# Designing a minibinder against ribosomal protein L22

The target is 50S ribosomal protein L22, a component of the large ribosomal subunit.

Target sequence: MKKITGSNYKKDKLYPTVARAVAEIMKTEDAVTPIDVLMRMNRIDKKAYEDWRFGRIPYLEKVFLGSLGKANRILRILRLHAESLQLVPSQSVYRKWGKGKKRIILRFSKSGHPNLEKAYSTHYLIKSRMKKLPNQSSTTSTPNPQRPTSAHSPGS

The binder is an 81-residue, largely helical miniprotein.

Starting design: MSYLDKFPKEKQKFFQKVLAELADLHDEYLANPKSKETRKKIKKLYEKYVKNDPDAYEYIKRAAEQYPLPGLDEVIEIFFE

Folding the sequences together gives this model.
């Protein structure tokens, strides 16, 4: 199996489709995600994605259309392509849709291998469209909310 | 409700298999759009799985319309060459 590297990834047969999917996503979205790329490549259909998000499917790769080796190659090409476009990687957490079980984290890969789980959940942010966190975007400051260490209170 | 939900699970698996094969050919097409061999494979997929199954064709069309990707429409047009 040919290794995909930063020096050869554009020669891989999957590169043109990955690159075009990324370009289409960047026209309308603030981030490129692996799932969006896979859906535009027709590797995961919308029903299968929804079934996975609602927890009806144990891992996303179960509904991937094609070989899992191909899925791994797409993820690697996407990472290298996103890096060449200077997109900003940002780790995201995918939780089960539906009521009452928000802390259930969905699984992507058949193996559950940490590297694959990270690859699937990495979002590639477009620098010019990076916005502040939705609930904190009203301020330009970078600080975060737990400043007051009220636990210091000397109740004492 | 998704389009696939209208069909028995065996039909859903068949449509997904056809889409997987089409996605492979779309990748191949974008890698070499002038390949006569790739065009023959696309026409064979149509003849084998899609020509006599309008529900499979509709599934493919809906997939292409949901997330338009340059070149996929060209692959679908090859069905009718």
């Amino acid at each position: 199996m040919k290794k995909i590297t930063g020096s050869n990834y554009k020669k891989d047969k999957l590169y043109p489709t990955v690159a075009r999917a990324v370009a289409e996503i960047m026209k309308t979205e603030d981030a490129v995600t692996p799932i969006d790329v896979l859906m535009r490549m027709n590797r995961i259909d919308k029903k299968a994605y929804e079934d996975w998000r609602f927890g009806r499917i144990p891992y996303l790769e179960k509904v991937f259309l094609g070989s899992l080796g191909k899925a791994n190659r797409i993820l690697r090409i996407l990472r290298l392509h996103a890096e060449s476009l200077q997109l900003v990687p940002s780790q995201s957490v995918y939780r089960k849709w539906g009521k009452g079980k928000k802390r259930i984290i969905l699984r992507f890969s058949k193996s559950g291998h940490p590297n694959l789980e990270k690859a699937y959940s990495t979002h590639y942010l477009i620098k010019s469209r990076m916005k502040k966190l939705p609930n904190q975007s009203s301020t330009t400051s970078t600080p975060n909310p737990q400043r007051p260490t009220s636990a210091h209170s000397p109740g004492s | 409700m998704s389009y696939l939900d209208k069909f028995p699970k065996e039909k859903q698996k068949f449509f997904q298999k056809v889409l997987a094969e089409l996605a492979d050919l779309h990748d191949e097409y974008l890698a070499n759009p002038k390949s006569k061999e790739t065009r023959k494979k696309i026409k064979k997929l149509y003849e084998k799985y899609v020509k006599n199954d309008p529900d499979a064709y509709e599934y493919i069309k809906r997939a292409a319309e949901q997330y338009p990707l340059p070149g996929l429409d060209e692959v679908i047009e090859i069905f009718f060459e």

The site on L22 is rich in positive charge, including Arg20, Arg40, Arg43, Lys47 and Lys70. Among these lie the polar Thr17 and Asn42, the acidic Asp45 and the nonpolar Met39, Met41 and Leu65. All structures and binding outcomes here are computational estimates, and none has been measured.

Each step edits the best design so far, called the reference, and is compared with it.

## The tyrosines and the first helix

Step 1. What happens with Y67D in a binder loop and E77K in the fourth helix?

Result: Computed binding goes down. The binder's Tyr67 rests against the target's Met39 and Arg40, whereas the short aspartate only grazes Met39. Binder Asp5 and Tyr59 also lose their polar links to the target. Position 77 has no lasting contact either way, so the missing ring is a plausible cause, though the edits are not separated.

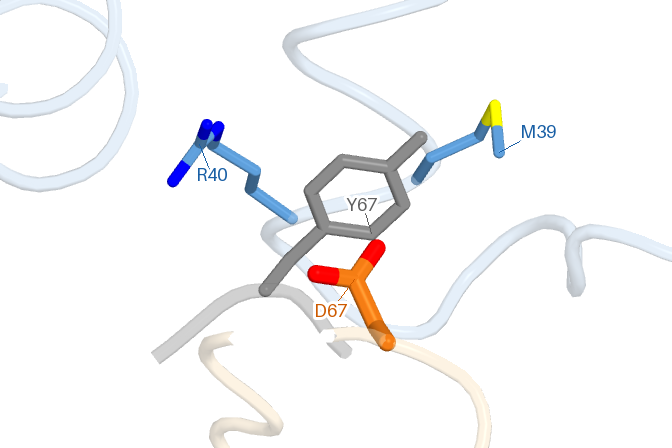
Y67D beside target Met39 and Arg40, with the old side chain gray, the new one orange and target residues blue. Throughout, dashed lines are the polar contacts of just the one model drawn; the text counts only contacts that most of the models share.

Step 2. How does Y59N, in the third helix, fare?

Result: The edit is computed to be strongly unfavorable. Binder Tyr59 hydrogen-bonds to target Asp45, and with asparagine the complex cannot be placed reliably. The shorter side chain probably lacks the reach, and may also support the fold less well.

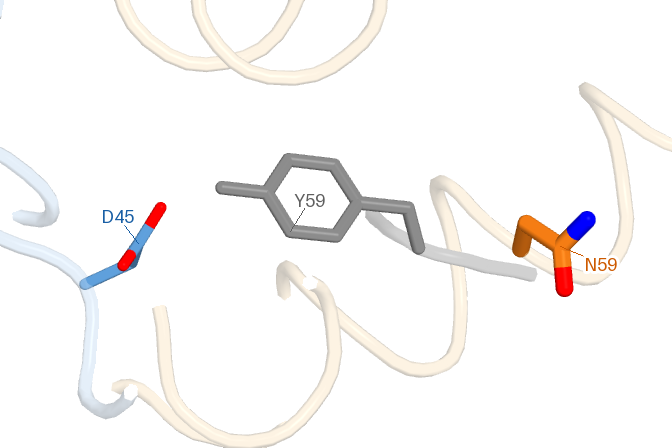
Y59N near target Asp45, overlaid on the earlier pose.

Step 3. What does D24Y do in the first helix?

Result: Computed binding falls sharply. Binder Asp24 forms salt bridges with target Arg43 and Lys70. Tyrosine puts a neutral ring between these positive groups, which likely explains why no dependable pose emerges.

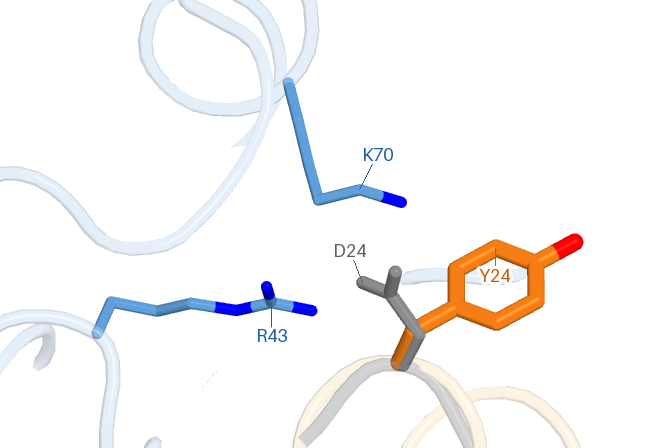
D24Y with target Arg43 and Lys70, overlaid on the earlier pose.

Step 4. What about Q16G, earlier in that helix?

Result: Computed binding goes up, and Q16G joins the reference. Binder Gln16 hydrogen-bonds to target Asp45 and leans on Leu65, while glycine only brushes Leu65. Less contact does not explain a gain, especially as glycine usually destabilizes helices. Perhaps the extra room lets neighbors settle.

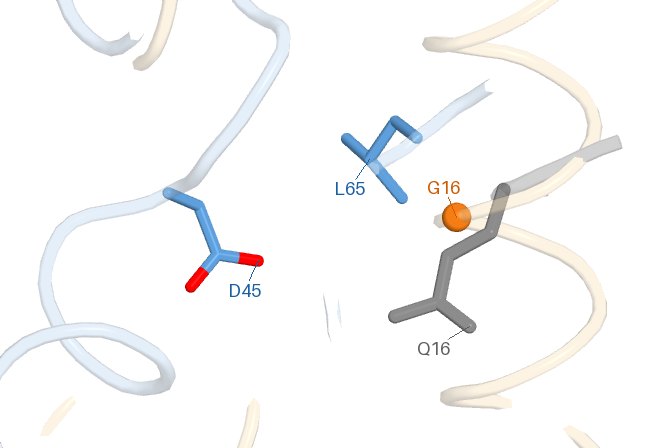
Q16G beside target Asp45 and Leu65.

Step 5. How do A23S in the first helix and L69E in the later loop work together?

Result: The pair is computed to be very unfavorable. In the reference, binder Ala23 sits against target Arg43, and Leu69 against Arg20 and Ala21. Both nonpolar side chains turn polar and the pose becomes uncertain, but this step cannot blame either alone.

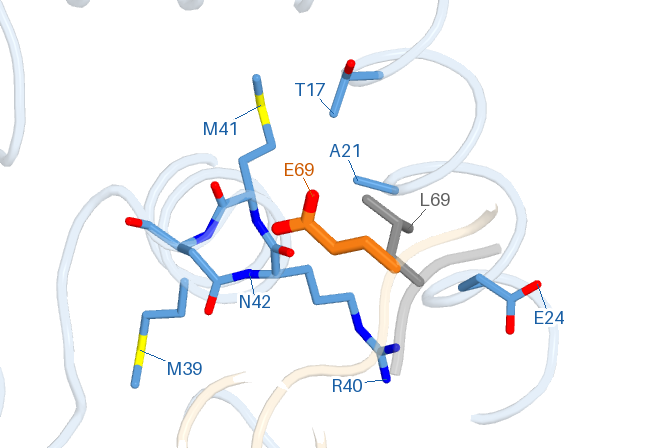
L69E near target Ala21, Glu24 and Arg40, overlaid on the earlier pose.

Step 6. Does Q12S, in the first helix, make a difference?

Result: Computed binding drops steeply. Neither side chain keeps hold of the target. Elsewhere, binder Ala31 leaves target Lys13, and Pro70 loses a backbone hydrogen bond to Arg20. The effect seems indirect, and the local contacts do not account for it.

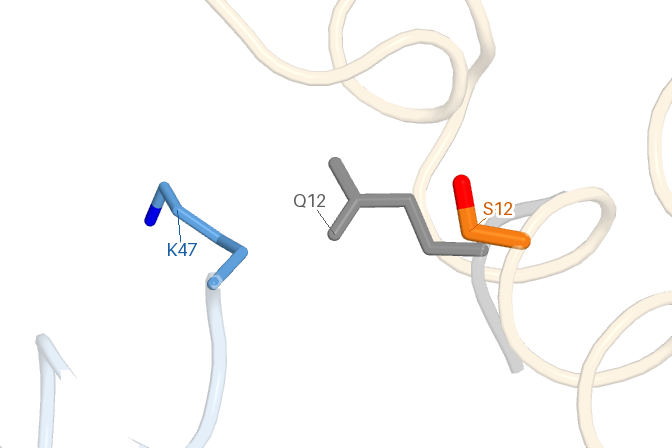
Q12S with target Lys47.

Step 7. What follows from Q12L with L30R, both in the first helix?

Result: There is a large fall in computed binding, with no trustworthy pose. Binder Leu30 lies against target Pro16, Thr17 and Arg20, so an arginine there could be repelled by Arg20. Position 12 has already proved sensitive, however, and either edit could be responsible.

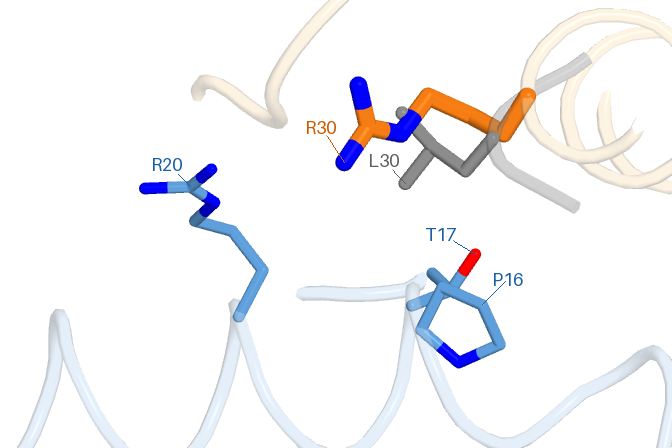
L30R beside target Pro16, Thr17 and Arg20.

Step 8. And D24W combined with the loop edit G71Q?

Result: Together they are computed to be highly unfavorable, and the binder's placement is unresolved. Binder Gly71 makes only glancing contact with target Arg20, while Asp24 bridges Arg43 and Lys70. As in step 3, a ring replaces that charge, which may be enough, although losing a flexible glycine could add to the cost.

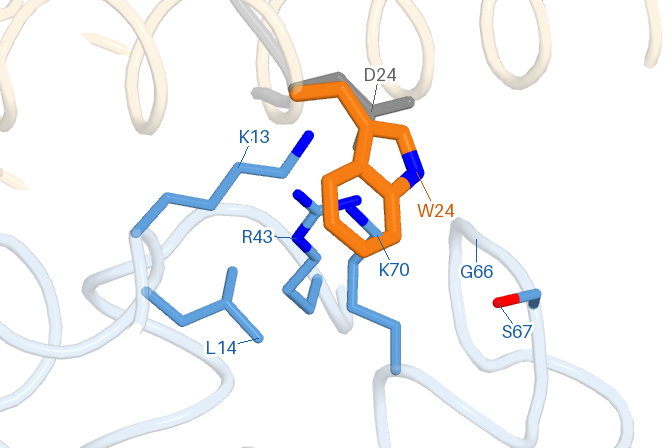
D24W near target Arg43 and Lys70, overlaid on the earlier pose.

Step 9. What do L19Q in the first helix and Y67N in the loop do?

Result: Computed binding goes far down. Binder Leu19 nestles against target Asn42 and Leu65, and Tyr67 covers Met39 and Arg40. Polar amides probably suit these packing roles poorly, but with paired edits and no credible pose, their shares are unknown.

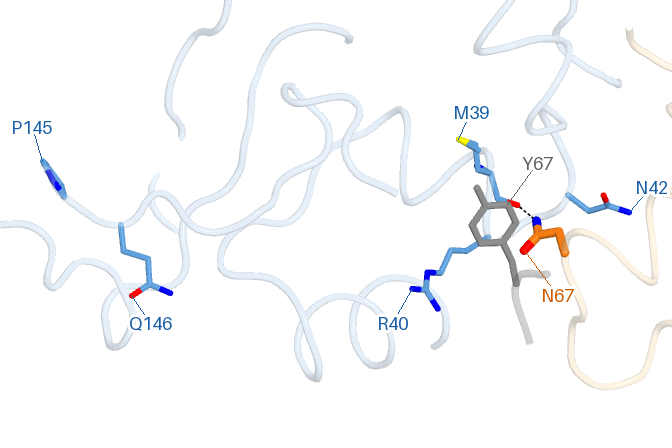
Y67N near target Met39, Arg40 and Asn42.

## Around target residues 41 to 47

Step 10. What does A23S do alone?

Result: Computed binding is essentially unchanged, and the reference stays. Binder Ser23 keeps the contact with target Arg43 and adds hydrogen bonds to the backbone of Met41 and Asn42, while Pro70 loses its bond to Arg20. These changes may cancel. The loss in step 5 therefore seems to involve L69E, alone or in combination.

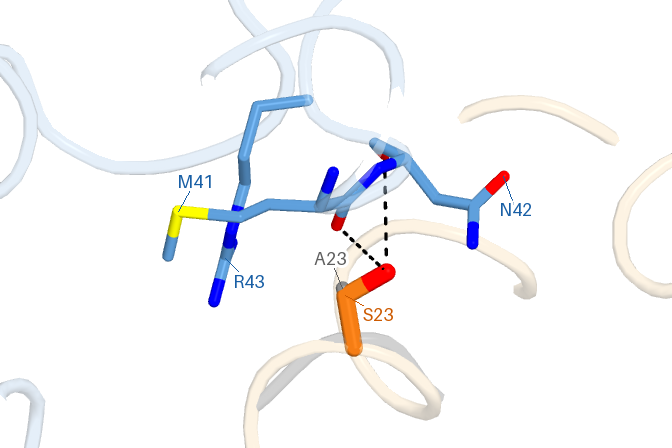
A23S beside target Met41, Asn42 and Arg43.

Step 11. How does D5N, near the binder's N-terminus, compare?

Result: It is computed to be unfavorable. Binder Asp5 forms a salt bridge with target Lys47, which asparagine hardly reaches. The two side chains are similar in size, so charge appears to be what counts.

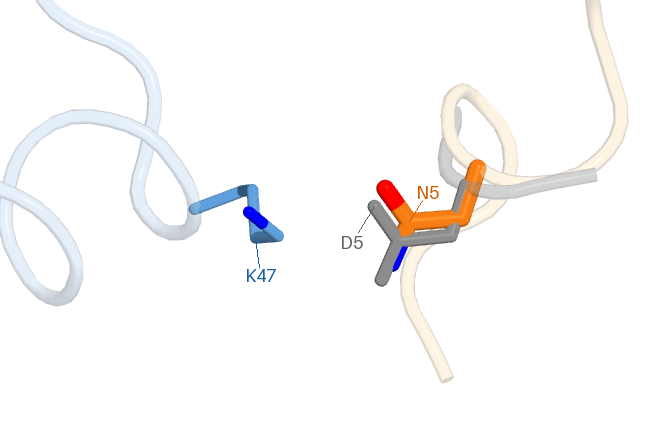
D5N beside target Lys47.

Step 12. What comes of H26R in the first helix?

Result: Computed binding rises sharply, and H26R is carried forward. Binder His26 just skims target Thr17. Arginine stretches along Thr17 and Met41, hydrogen-bonding to the Met41 backbone and to Asn42. Its reach and hydrogen-bond donors apparently outweigh both the nearby positive charge of target Arg43 and the packing lost at binder Ala23, Leu30 and Leu69.

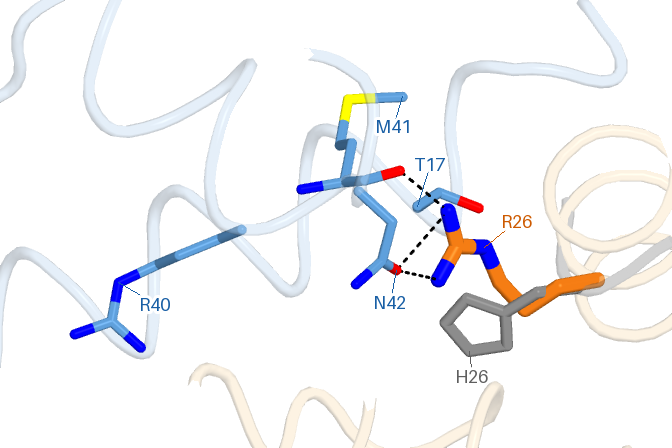
H26R among target Thr17, Arg40, Met41 and Asn42.

## The loop around position 69 and the interface rim

Step 13. What happens when L69E is paired with E74K in the fourth helix?

Result: The pair is computed to be favorable, and both edits enter the reference. Binder Leu69 now rests on target Glu24. Glutamate keeps that contact and adds a salt bridge to Arg20 and a backbone hydrogen bond with Arg40, while binder Pro70 settles onto Ala21. Position 74 stays clear of the target, but its contribution cannot be excluded. The contrast with step 5 suggests that context matters, perhaps the presence of Arg26.

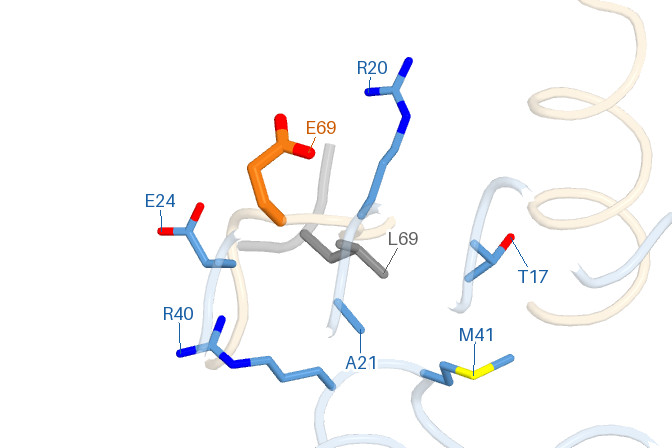
L69E near target Arg20, Glu24 and Arg40.

Step 14. Does A63L, in the third helix, change anything?

Result: Computed binding holds level, so the edit is not kept. Alanine and leucine alike sit at the fringe of target Asn42, and the added bulk finds no new contact.

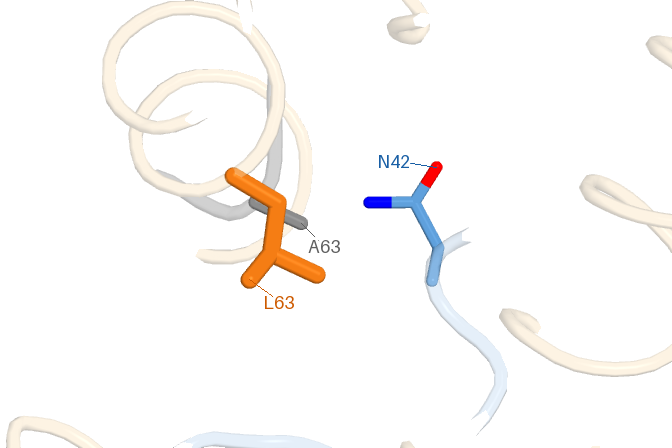
A63L near target Asn42.

Step 15. What is the effect of the loop edit L72Q?

Result: This edit is computed to be strongly unfavorable. Binder Gln72 still meets target Asn42, as leucine does, and Ala23 regains Arg43. However, Glu69 loses its bonds to Arg20 and Arg40, and Pro70 leaves Ala21. The nonpolar leucine may hold the whole loop in position.

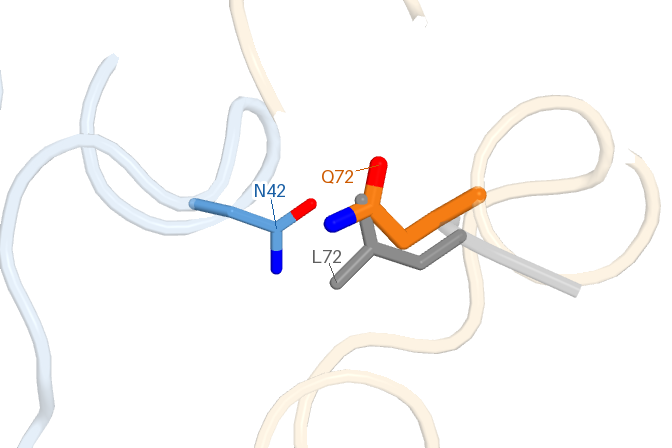
L72Q beside target Asn42, with the old binder overlaid on the new pose.

Step 16. How about E28M in the first helix?

Result: The edit is computed to be neutral and is left out. Binder Glu28 has no persistent target contact, and methionine merely grazes Lys13, probably too little to matter.

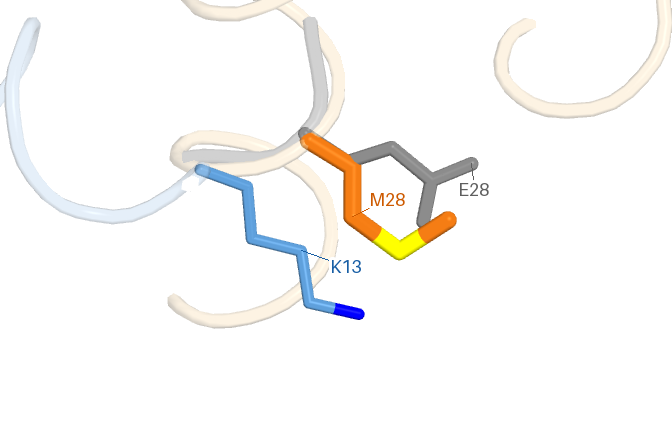
E28M near target Lys13.

Step 17. What does E69H do in the loop?

Result: Computed binding stays about the same, and the reference keeps Glu69. Histidine trades the glutamate's contacts with target Arg20, Glu24 and Arg40 for packing against Arg20, and binder Pro70 loses Arg40. The salt bridge thus looks replaceable, a reason not to credit it alone for step 13.

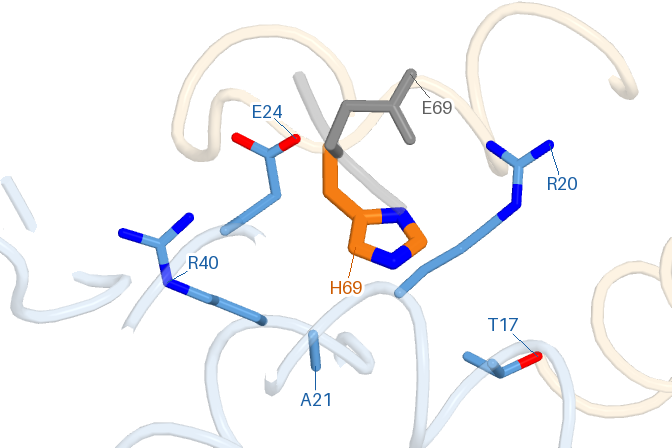
E69H near target Arg20, Glu24 and Arg40.

## What this surface asks of a binder

The best design carries Q16G, H26R, L69E and E74K. Its modelled interface is confident, and its predicted binding is far better than that of the starting design.

Final design: MSYLDKFPKEKQKFFGKVLAELADLRDEYLANPKSKETRKKIKKLYEKYVKNDPDAYEYIKRAAEQYPEPGLDKVIEIFFE

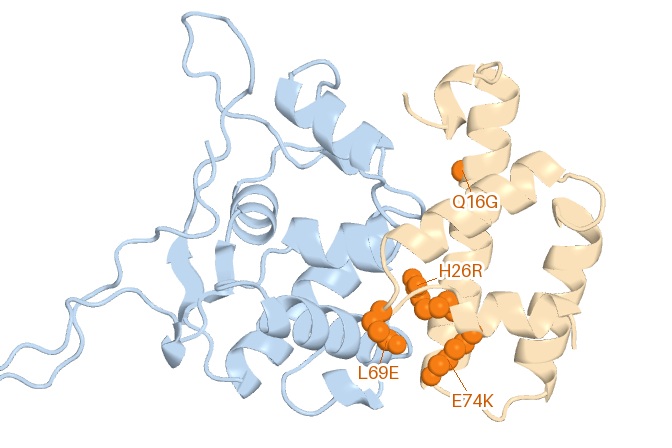
The final complex, with the target pale blue, the binder pale orange and side chains that differ from the start as orange spheres.

The predictions favor acidic binder residues facing the target's positive groups: Asp5 at Lys47, and Asp24 at Arg43 and Lys70. Asp27, never edited, also pairs with Arg43. Position 26 is best served by arginine, long enough to reach target Met41 and Asn42.

Around these polar links, the models favor leucine at binder position 72 and tyrosine at 59. They also support keeping Leu19, Leu30 and Tyr67 for packing, though those were changed only in pairs. Glycine beats glutamine at 16, glutamate and histidine both suit 69 in the final setting, and positions 23, 28 and 63 tolerate the edits tried.

The predictions argue against neutralizing Asp5, placing a ring at 24, or swapping the packing side chains for polar ones. Gln12 is also best left alone, even though it has no lasting contact with the target.